Antibody variants against a YCII-related domain-containing protein

The surface we are looking at was mostly helical, edged by loops, with charged side chains lying beside a tyrosine and some glutamines. It belonged to a YCII-related domain-containing protein from Bacteroidota, and the binder covering it was an antibody Fv. All structures and binding outcomes here were computed, not measured.

Here is the target: MKHLHTALLLVLPSLAIAQRTFDVTIADSTYHMKQYWFVLYTTGPDTTQLDSSTSADLLKAHLAHQGEQAKRGLIQVGGPFGDKSNWRGLLLYDCETKEEVEGYLRQDPFVQRGKLAYDIHPWYGAIGTVLRYRGSTSALPSIMRS

Here is the starting antibody: VH: QVQLQESGPGLVKPSETLSLTCTVSGFPISNYDWHWVRQAPGKGLEWLGVIFRSGDKNYNTPFTSRLTISVDTSKNQFSLKLSSVTAADTAVYYCARERSLAFDHWGQGTLVTVSS VL: EIVLTQSPDFQSVTPKEKVTITCRASQSVSFGLHWYQQKPDQSPKLLIKHADEPESGIPSRFSGSGSGTDFTLTINSLEAEDAATYYCQQTIEIPLTFGQGTKLEIK

Structure prediction before any mutation:
Amino acid sequence: MKHLHTALLLVLPSLAIAQRTFDVTIADSTYHMKQYWFVLYTTGPDTTQLDSSTSADLLKAHLAHQGEQAKRGLIQVGGPFGDKSNWRGLLLYDCETKEEVEGYLRQDPFVQRGKLAYDIHPWYGAIGTVLRYRGSTSALPSIMRS
Amino acid sequence: QVQLQESGPGLVKPSETLSLTCTVSGFPISNYDWHWVRQAPGKGLEWLGVIFRSGDKNYNTPFTSRLTISVDTSKNQFSLKLSSVTAADTAVYYCARERSLAFDHWGQGTLVTVSS
Amino acid sequence: EIVLTQSPDFQSVTPKEKVTITCRASQSVSFGLHWYQQKPDQSPKLLIKHADEPESGIPSRFSGSGSGTDFTLTINSLEAEDAATYYCQQTIEIPLTFGQGTKLEIK
Repeated sequence: MKHLHTALLLVLPSLAIAQRTFDVTIADSTYHMKQYWFVLYTTGPDTTQLDSSTSADLLKAHLAHQGEQAKRGLIQVGGPFGDKSNWRGLLLYDCETKEEVEGYLRQDPFVQRGKLAYDIHPWYGAIGTVLRYRGSTSALPSIMRS
Repeated sequence: QVQLQESGPGLVKPSETLSLTCTVSGFPISNYDWHWVRQAPGKGLEWLGVIFRSGDKNYNTPFTSRLTISVDTSKNQFSLKLSSVTAADTAVYYCARERSLAFDHWGQGTLVTVSS
Repeated sequence: EIVLTQSPDFQSVTPKEKVTITCRASQSVSFGLHWYQQKPDQSPKLLIKHADEPESGIPSRFSGSGSGTDFTLTINSLEAEDAATYYCQQTIEIPLTFGQGTKLEIK
């Protein structure tokens, strides 16, 4: 049992690279798997201190940008990290390709200003087990705080 | 190969409802965002509205009371209804796929004439 | 609503010449500006996405540049088949908007 599950897990990354959706059976339960794009927002190269009014305007634009992407069904999960580090937040995108995700991220006002940078990785999760709430009315918290 | 095909009546009477369907082949319609654009004869392109993969919709301001965009995932189709049409609604109507903010696939377009 | 203003509205051009078309946005659209080519009686065709990224299969003579409010489409060494109307489009803010178009004709 353990060796069969280990062998199946070792094969899944190769098959998942070729497909965005697939099923896997573990202990007689079937999981409907989907490839998402995990985005790690990190501190960007522009360390310039912004005045409070400029910061508020950028934050508002950033929230509007993220809200629109959540409304479109692109961002499935998002939120800031609660500690102080260069890891600023995460997003989970439901998109076909990394190039598509980069197209959306480049439009983020904090990314354009150089306040955030990002890393993008393929991430495989069971549909419906990442977070149980999905909807157009979901409000995603801001990733950027200053 | 992604293909988009508009279909529907080419002639609509004033005050009636214009109804068009876009049939999509090559990709599941639920994976992308879908737009309607029109072009009056000899004029530029006018964006009408979008239905997102989430099911949410946005319509251009002049059309908010008259336009309905819907999707039928079982037929891999999305549709446009424009009510209370006038001669000003005479145009070629295009459906288009949005991918990463750009419209990378367009239907061939269908001319709809509004006339008595 | 973001207004896109193209220049020129019309240009008569000789094959092999360099052609430059501009698009100015009424407010910043970042890199969310795209260029389309429309030949007579045909659908629009995506040429350049995200200001400067050619779509797959687009000839190398087409290029785009700019960000924010000022954008340029360049055709380096025009060919006869490039006679068409060219549109810029912004997709950052709803309602999505197109420029009024630039018609290129062969001299």

Numbering runs sequentially along each chain. Antibody residues are marked heavy or light, and the rest are the target's. Each design was made from, and compared with, the best so far, called the template.

Within the binder, the heavy D56V + heavy R99S + light S30V change decreased predicted affinity. In the template, heavy R99 in CDR-H3 formed salt bridges with E96 and E99, heavy D56 lay against K71, and light S30 hydrogen-bonded to Q107 and Q112. The variant could not be placed reliably. Serine cannot pair charges and valine's side chain cannot hydrogen-bond, so either loss may have mattered.

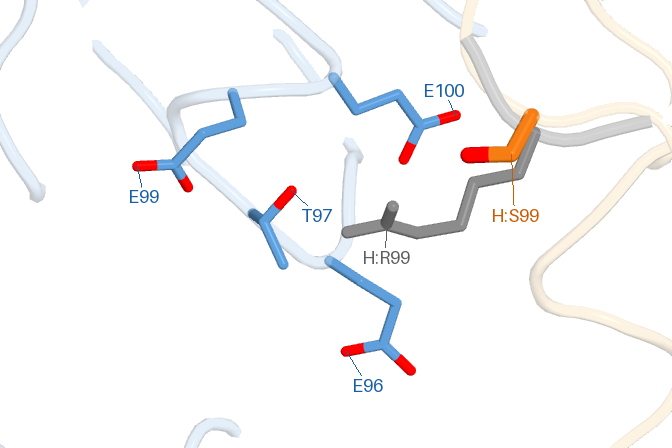
Heavy R99S is shown with the old side chain gray, the new one orange, and target E96, T97, E99 and E100 blue. The close-ups each come from a single predicted structure, whose polar contacts are dashed; only those that persist from model to model count as bonds in the text.

Let's talk about heavy D56T + heavy S100G + heavy L101I. It hurt predicted binding. In CDR-H3, heavy S100 had hydrogen-bonded to the backbone of E100, and heavy L101 had rested on Y104 and Q107. Glycine removes the hydroxyl and tends to loosen a loop, but without a dependable model of the complex, that explanation remained a guess.

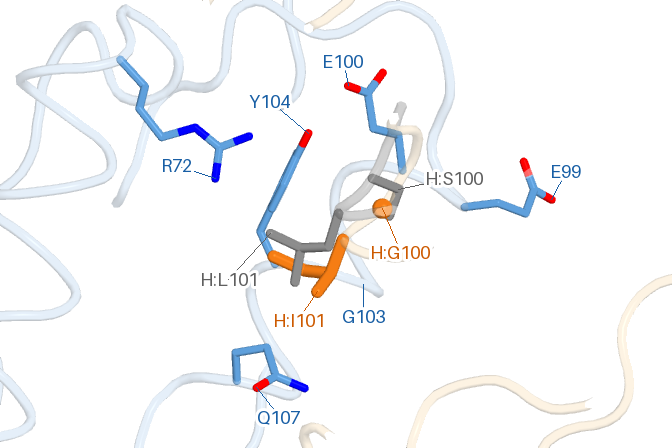
Heavy L101I and heavy S100G appear with target E100, G103, Y104 and Q107.

Binding was evaluated for heavy L101I alone, which was predicted to hurt it greatly. No trustworthy binding geometry emerged. Isoleucine branches closer to the backbone than leucine, so the fit against Y104 and Q107 probably depended on shape as well as hydrophobicity. The previous design had carried this mutation at less cost, for reasons the contacts did not reveal.

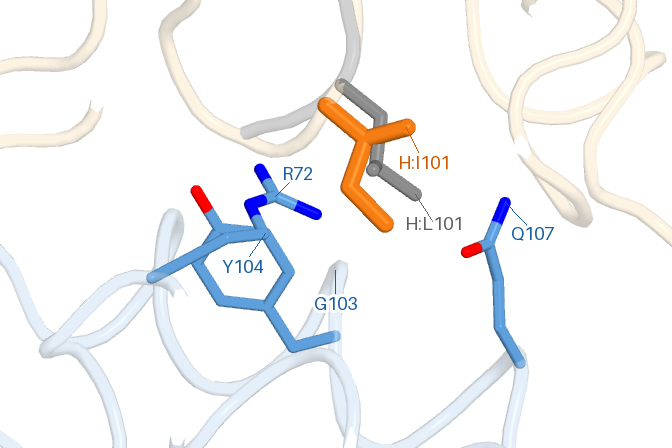
Heavy L101I is drawn with target R72, G103, Y104 and Q107.

The heavy S100R change sharply decreased the antibody's computed affinity. Arginine might seem a natural partner for nearby E99 and E100, but the serine had sat right against the helix backbone. A long, charged side chain may have been hard to accommodate there, although the complex was too uncertain to tell.

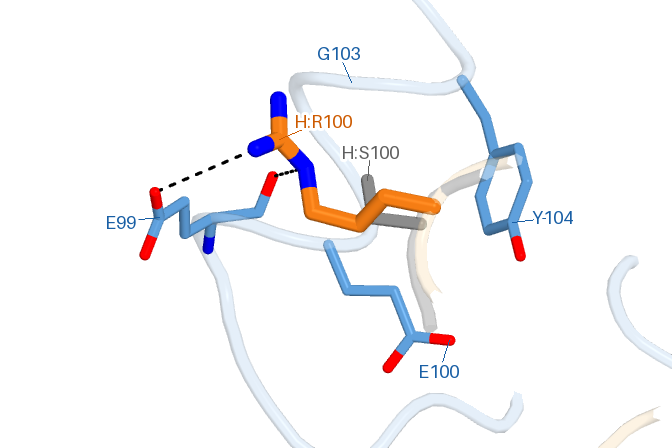
Heavy S100R is shown beside target E99, E100, G103 and Y104.

Now let's talk about heavy F52Y, in CDR-H2. It helped predicted binding and became the template. Tyrosine lay against R72 as phenylalanine had, while heavy D33 gained a salt bridge to that same arginine. The added hydroxyl showed no hydrogen bond to the target, so the benefit may have been indirect, through a better arrangement around R72.

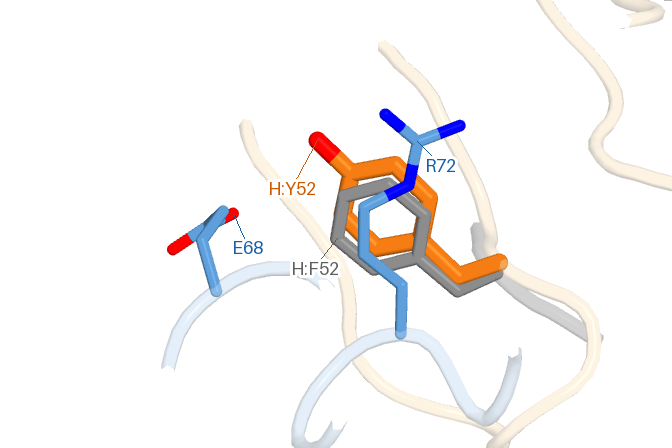
Heavy F52Y appears with target E68 and R72.

Binding was evaluated for heavy E98D + heavy S100I + light I92N, which helped in the prediction. The shorter heavy D98 kept the salt bridge to R72. Heavy I100 gave up serine's side-chain hydrogen bond but spread across E100, G103 and Y104, plausibly because a helical glycine leaves room for a compact hydrophobic group. Light N92, in CDR-L3, lost the isoleucine's contact with Q107, while heavy Y52 and heavy N58 gained contacts with K71. No single mutation could be credited, and all three entered the template.

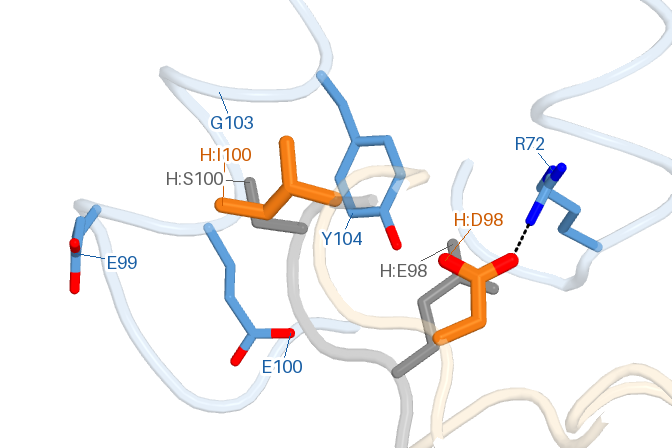
Heavy S100I and heavy E98D are drawn with target R72, E100, G103 and Y104.

Within the binder, the heavy R53D change greatly decreased predicted affinity. This CDR-H2 arginine had leaned on L74 and hydrogen-bonded to Y104. Aspartate lacks that reach and would bring negative charge toward D94 and E100. Repulsion was a reasonable inference, though the variant had no reliable placement.

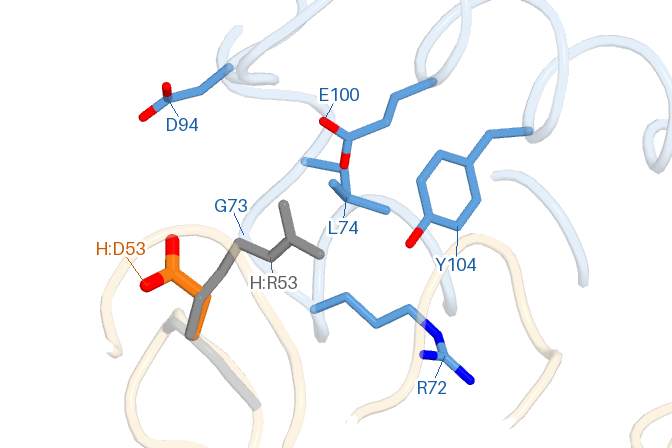
Heavy R53D is overlaid on the earlier design's pose, with target L74, D94, E100 and Y104.

Let's turn to light H50A, in CDR-L2. It hurt modelled binding. Histidine had rested against Q107, whereas alanine made no lasting contact, and heavy I100 also lost its packing against Y104. A methyl group was probably too small to support this side of the interface.

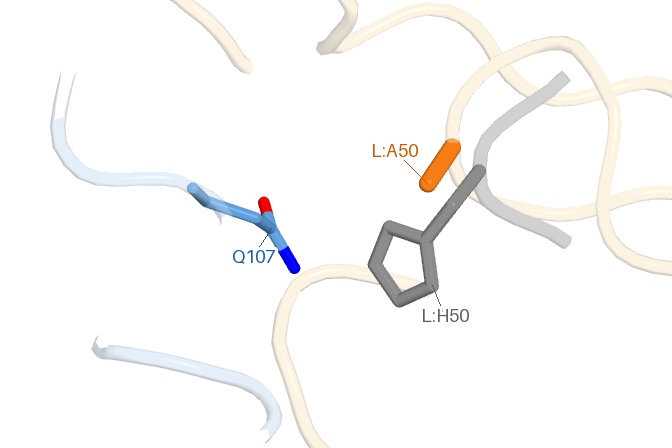
Light H50A is shown with target Q107.

Binding was evaluated for heavy S54Y + heavy K57R, both in CDR-H2, and the pair was predicted to hurt it badly. Heavy S54 had hydrogen-bonded to the backbones of K71 and R72; tyrosine reached G73 and D94 instead. Heavy K57 had only grazed K71, and arginine found no steady partner. Heavy D56 and heavy N58 also let go of K71, suggesting that the bulky ring may have displaced the loop.

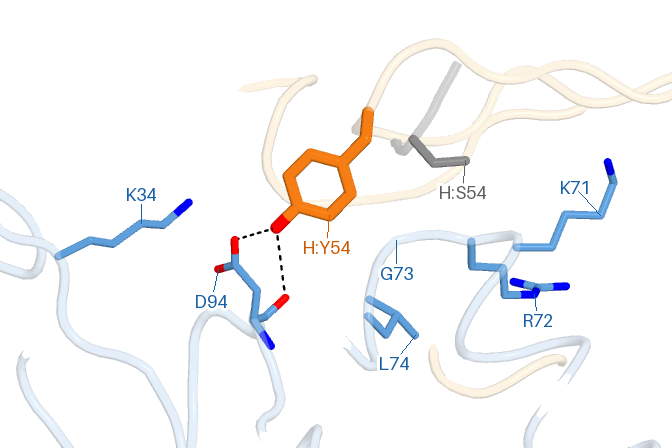
Heavy S54Y appears with target K71, R72, G73 and D94.

The heavy N31D + heavy D56G + heavy R99S change steeply decreased computed affinity. Heavy N31, in CDR-H1, had hydrogen-bonded to E96, heavy D56 had touched K71, and heavy R99 had paired with E99. The new complex was uncertain, but adding an acid and removing a base opposite these glutamates likely made a poor electrostatic match.

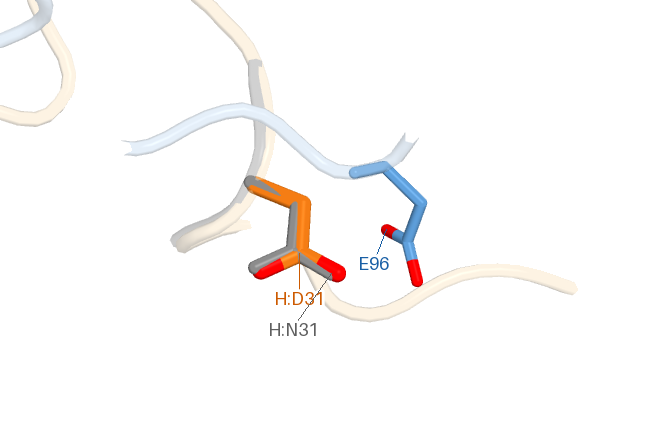
Heavy N31D is overlaid on the earlier design's pose, beside target E96.

Let's talk about heavy N31K + light N92F. It helped predicted binding, and both mutations joined the template. Lysine replaced the hydrogen bond to E96 with a salt bridge and packing, despite approaching the like-charged R20. Phenylalanine reached A61, where asparagine had had no stable contact, and the backbone of heavy K57 gained a hydrogen bond to K71. The charge pair, the hydrophobic contact or both could have supplied the gain.

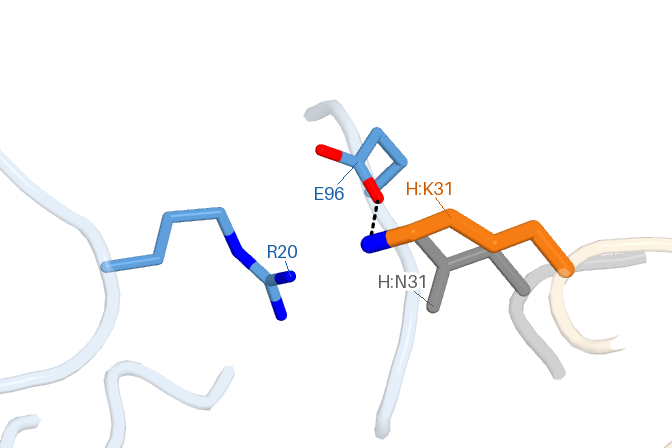
Heavy N31K is drawn with target R20 and E96.

Binding was evaluated for heavy N58Y + light S30N + light H50Y, which neither helped nor hurt appreciably in the prediction. The hydrogen bonds from these positions to K71, Q112 and Q107, respectively, disappeared. Light Y50 still lay against Q107, and heavy S54 gained packing on R72. Packing may have offset the losses, or those hydrogen bonds may have been worth little in competition with water. The template stayed.

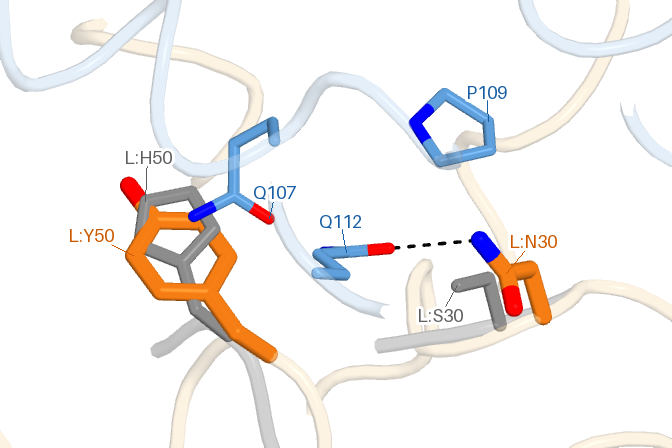
Light H50Y and light S30N appear with target Q107, P109 and Q112.

Within the binder, the heavy K31H + light H50T + light F92M change decreased expected affinity. Heavy H31 still touched E96 but formed no salt bridge, as befits a mostly neutral side chain. Light T50 kept contact with Q107 without the hydrogen bond, and light M92 left A61 and merely brushed P109. Any of these losses could have contributed.

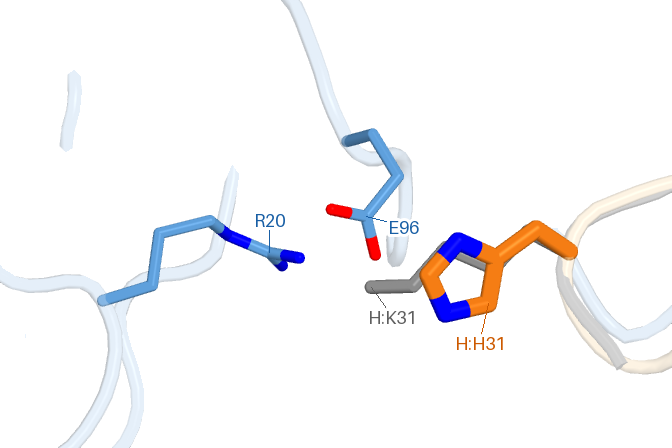
Heavy K31H is shown with target R20 and E96.

Let's consider heavy D56N + light F31L. It left predicted binding about the same, and the template was kept. Asparagine stayed against K71 and added a hydrogen bond to its backbone, while leucine, in CDR-L1, took over phenylalanine's contact with Q112. Apparently neither the negative charge nor the aromatic ring was essential.

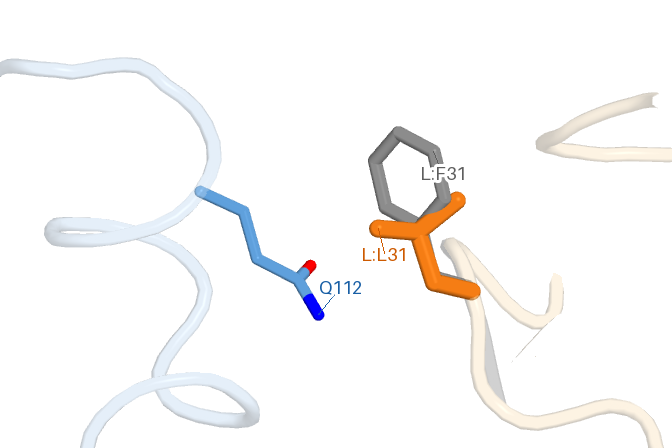
Light F31L is drawn beside target Q112.

Binding was evaluated for heavy R53K + light S30T, which was predicted to hurt it severely. In this template, heavy R53 had touched L74, paired with E100 and hydrogen-bonded to Y104. Lysine exchanged all that for a hydrogen bond to the backbone of D94, and heavy S54 and heavy I100 lost backbone hydrogen bonds. Light T30 traded a hydrogen bond to Q112 for one to the Q107 backbone and added packing. The likelier cause was the loss of arginine's broad guanidinium group, though the lysine was never tested alone.

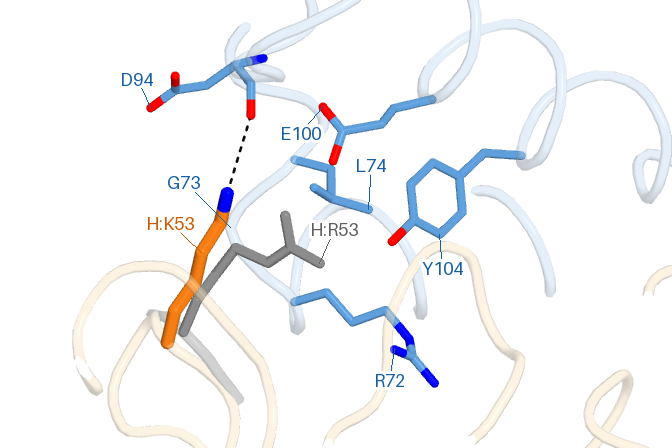
Heavy R53K appears with target L74, D94, E100 and Y104.

The best design overall carried heavy N31K + heavy F52Y + heavy E98D + heavy S100I + light I92F, and its predicted binding was far better than that of the starting antibody.

Here is its sequence: VH: QVQLQESGPGLVKPSETLSLTCTVSGFPISKYDWHWVRQAPGKGLEWLGVIYRSGDKNYNTPFTSRLTISVDTSKNQFSLKLSSVTAADTAVYYCARDRILAFDHWGQGTLVTVSS VL: EIVLTQSPDFQSVTPKEKVTITCRASQSVSFGLHWYQQKPDQSPKLLIKHADEPESGIPSRFSGSGSGTDFTLTINSLEAEDAATYYCQQTFEIPLTFGQGTKLEIK

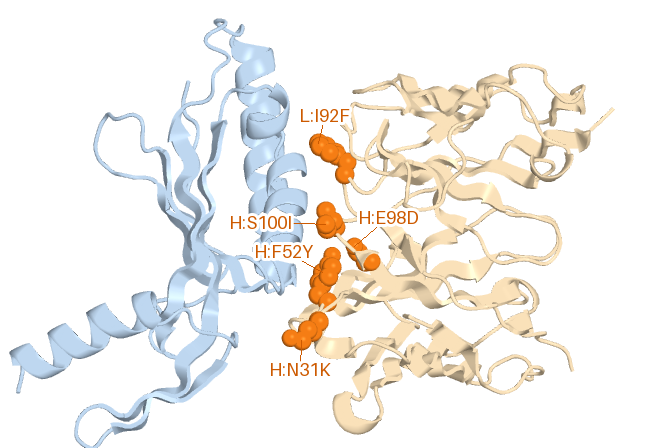
The whole final complex shows the target in pale blue, the binder in pale orange, and side chains that differ from the start as orange spheres.

So what did this target want? Around K71 and R72, the predictions favored tyrosine at heavy 52, acids at heavy 33 and 98, and a small serine at heavy 54, with arginine at heavy 53 reaching L74, E100 and Y104. Along the helix from E100 to Q107, they favored isoleucine at heavy 100, leucine at heavy 101 and a ring such as histidine at light 50. At the edges, they favored lysine at heavy 31 facing E96 and phenylalanine at light 92 facing A61. The preferences for heavy K31, heavy S54, heavy D98, heavy I100 and light F92 rested on combined mutations, so they were less certain.

The predictions argued most directly against aspartate at heavy 53, arginine at heavy 100, isoleucine at heavy 101 and alanine at light 50. Combined mutations also cautioned against lysine at heavy 53, bulk at heavy 54 and a more negative surface opposite E96 and E99. At the heart of this modelled interface, keeping a side chain's charge or hydrophobicity did not seem enough unless its shape also fit.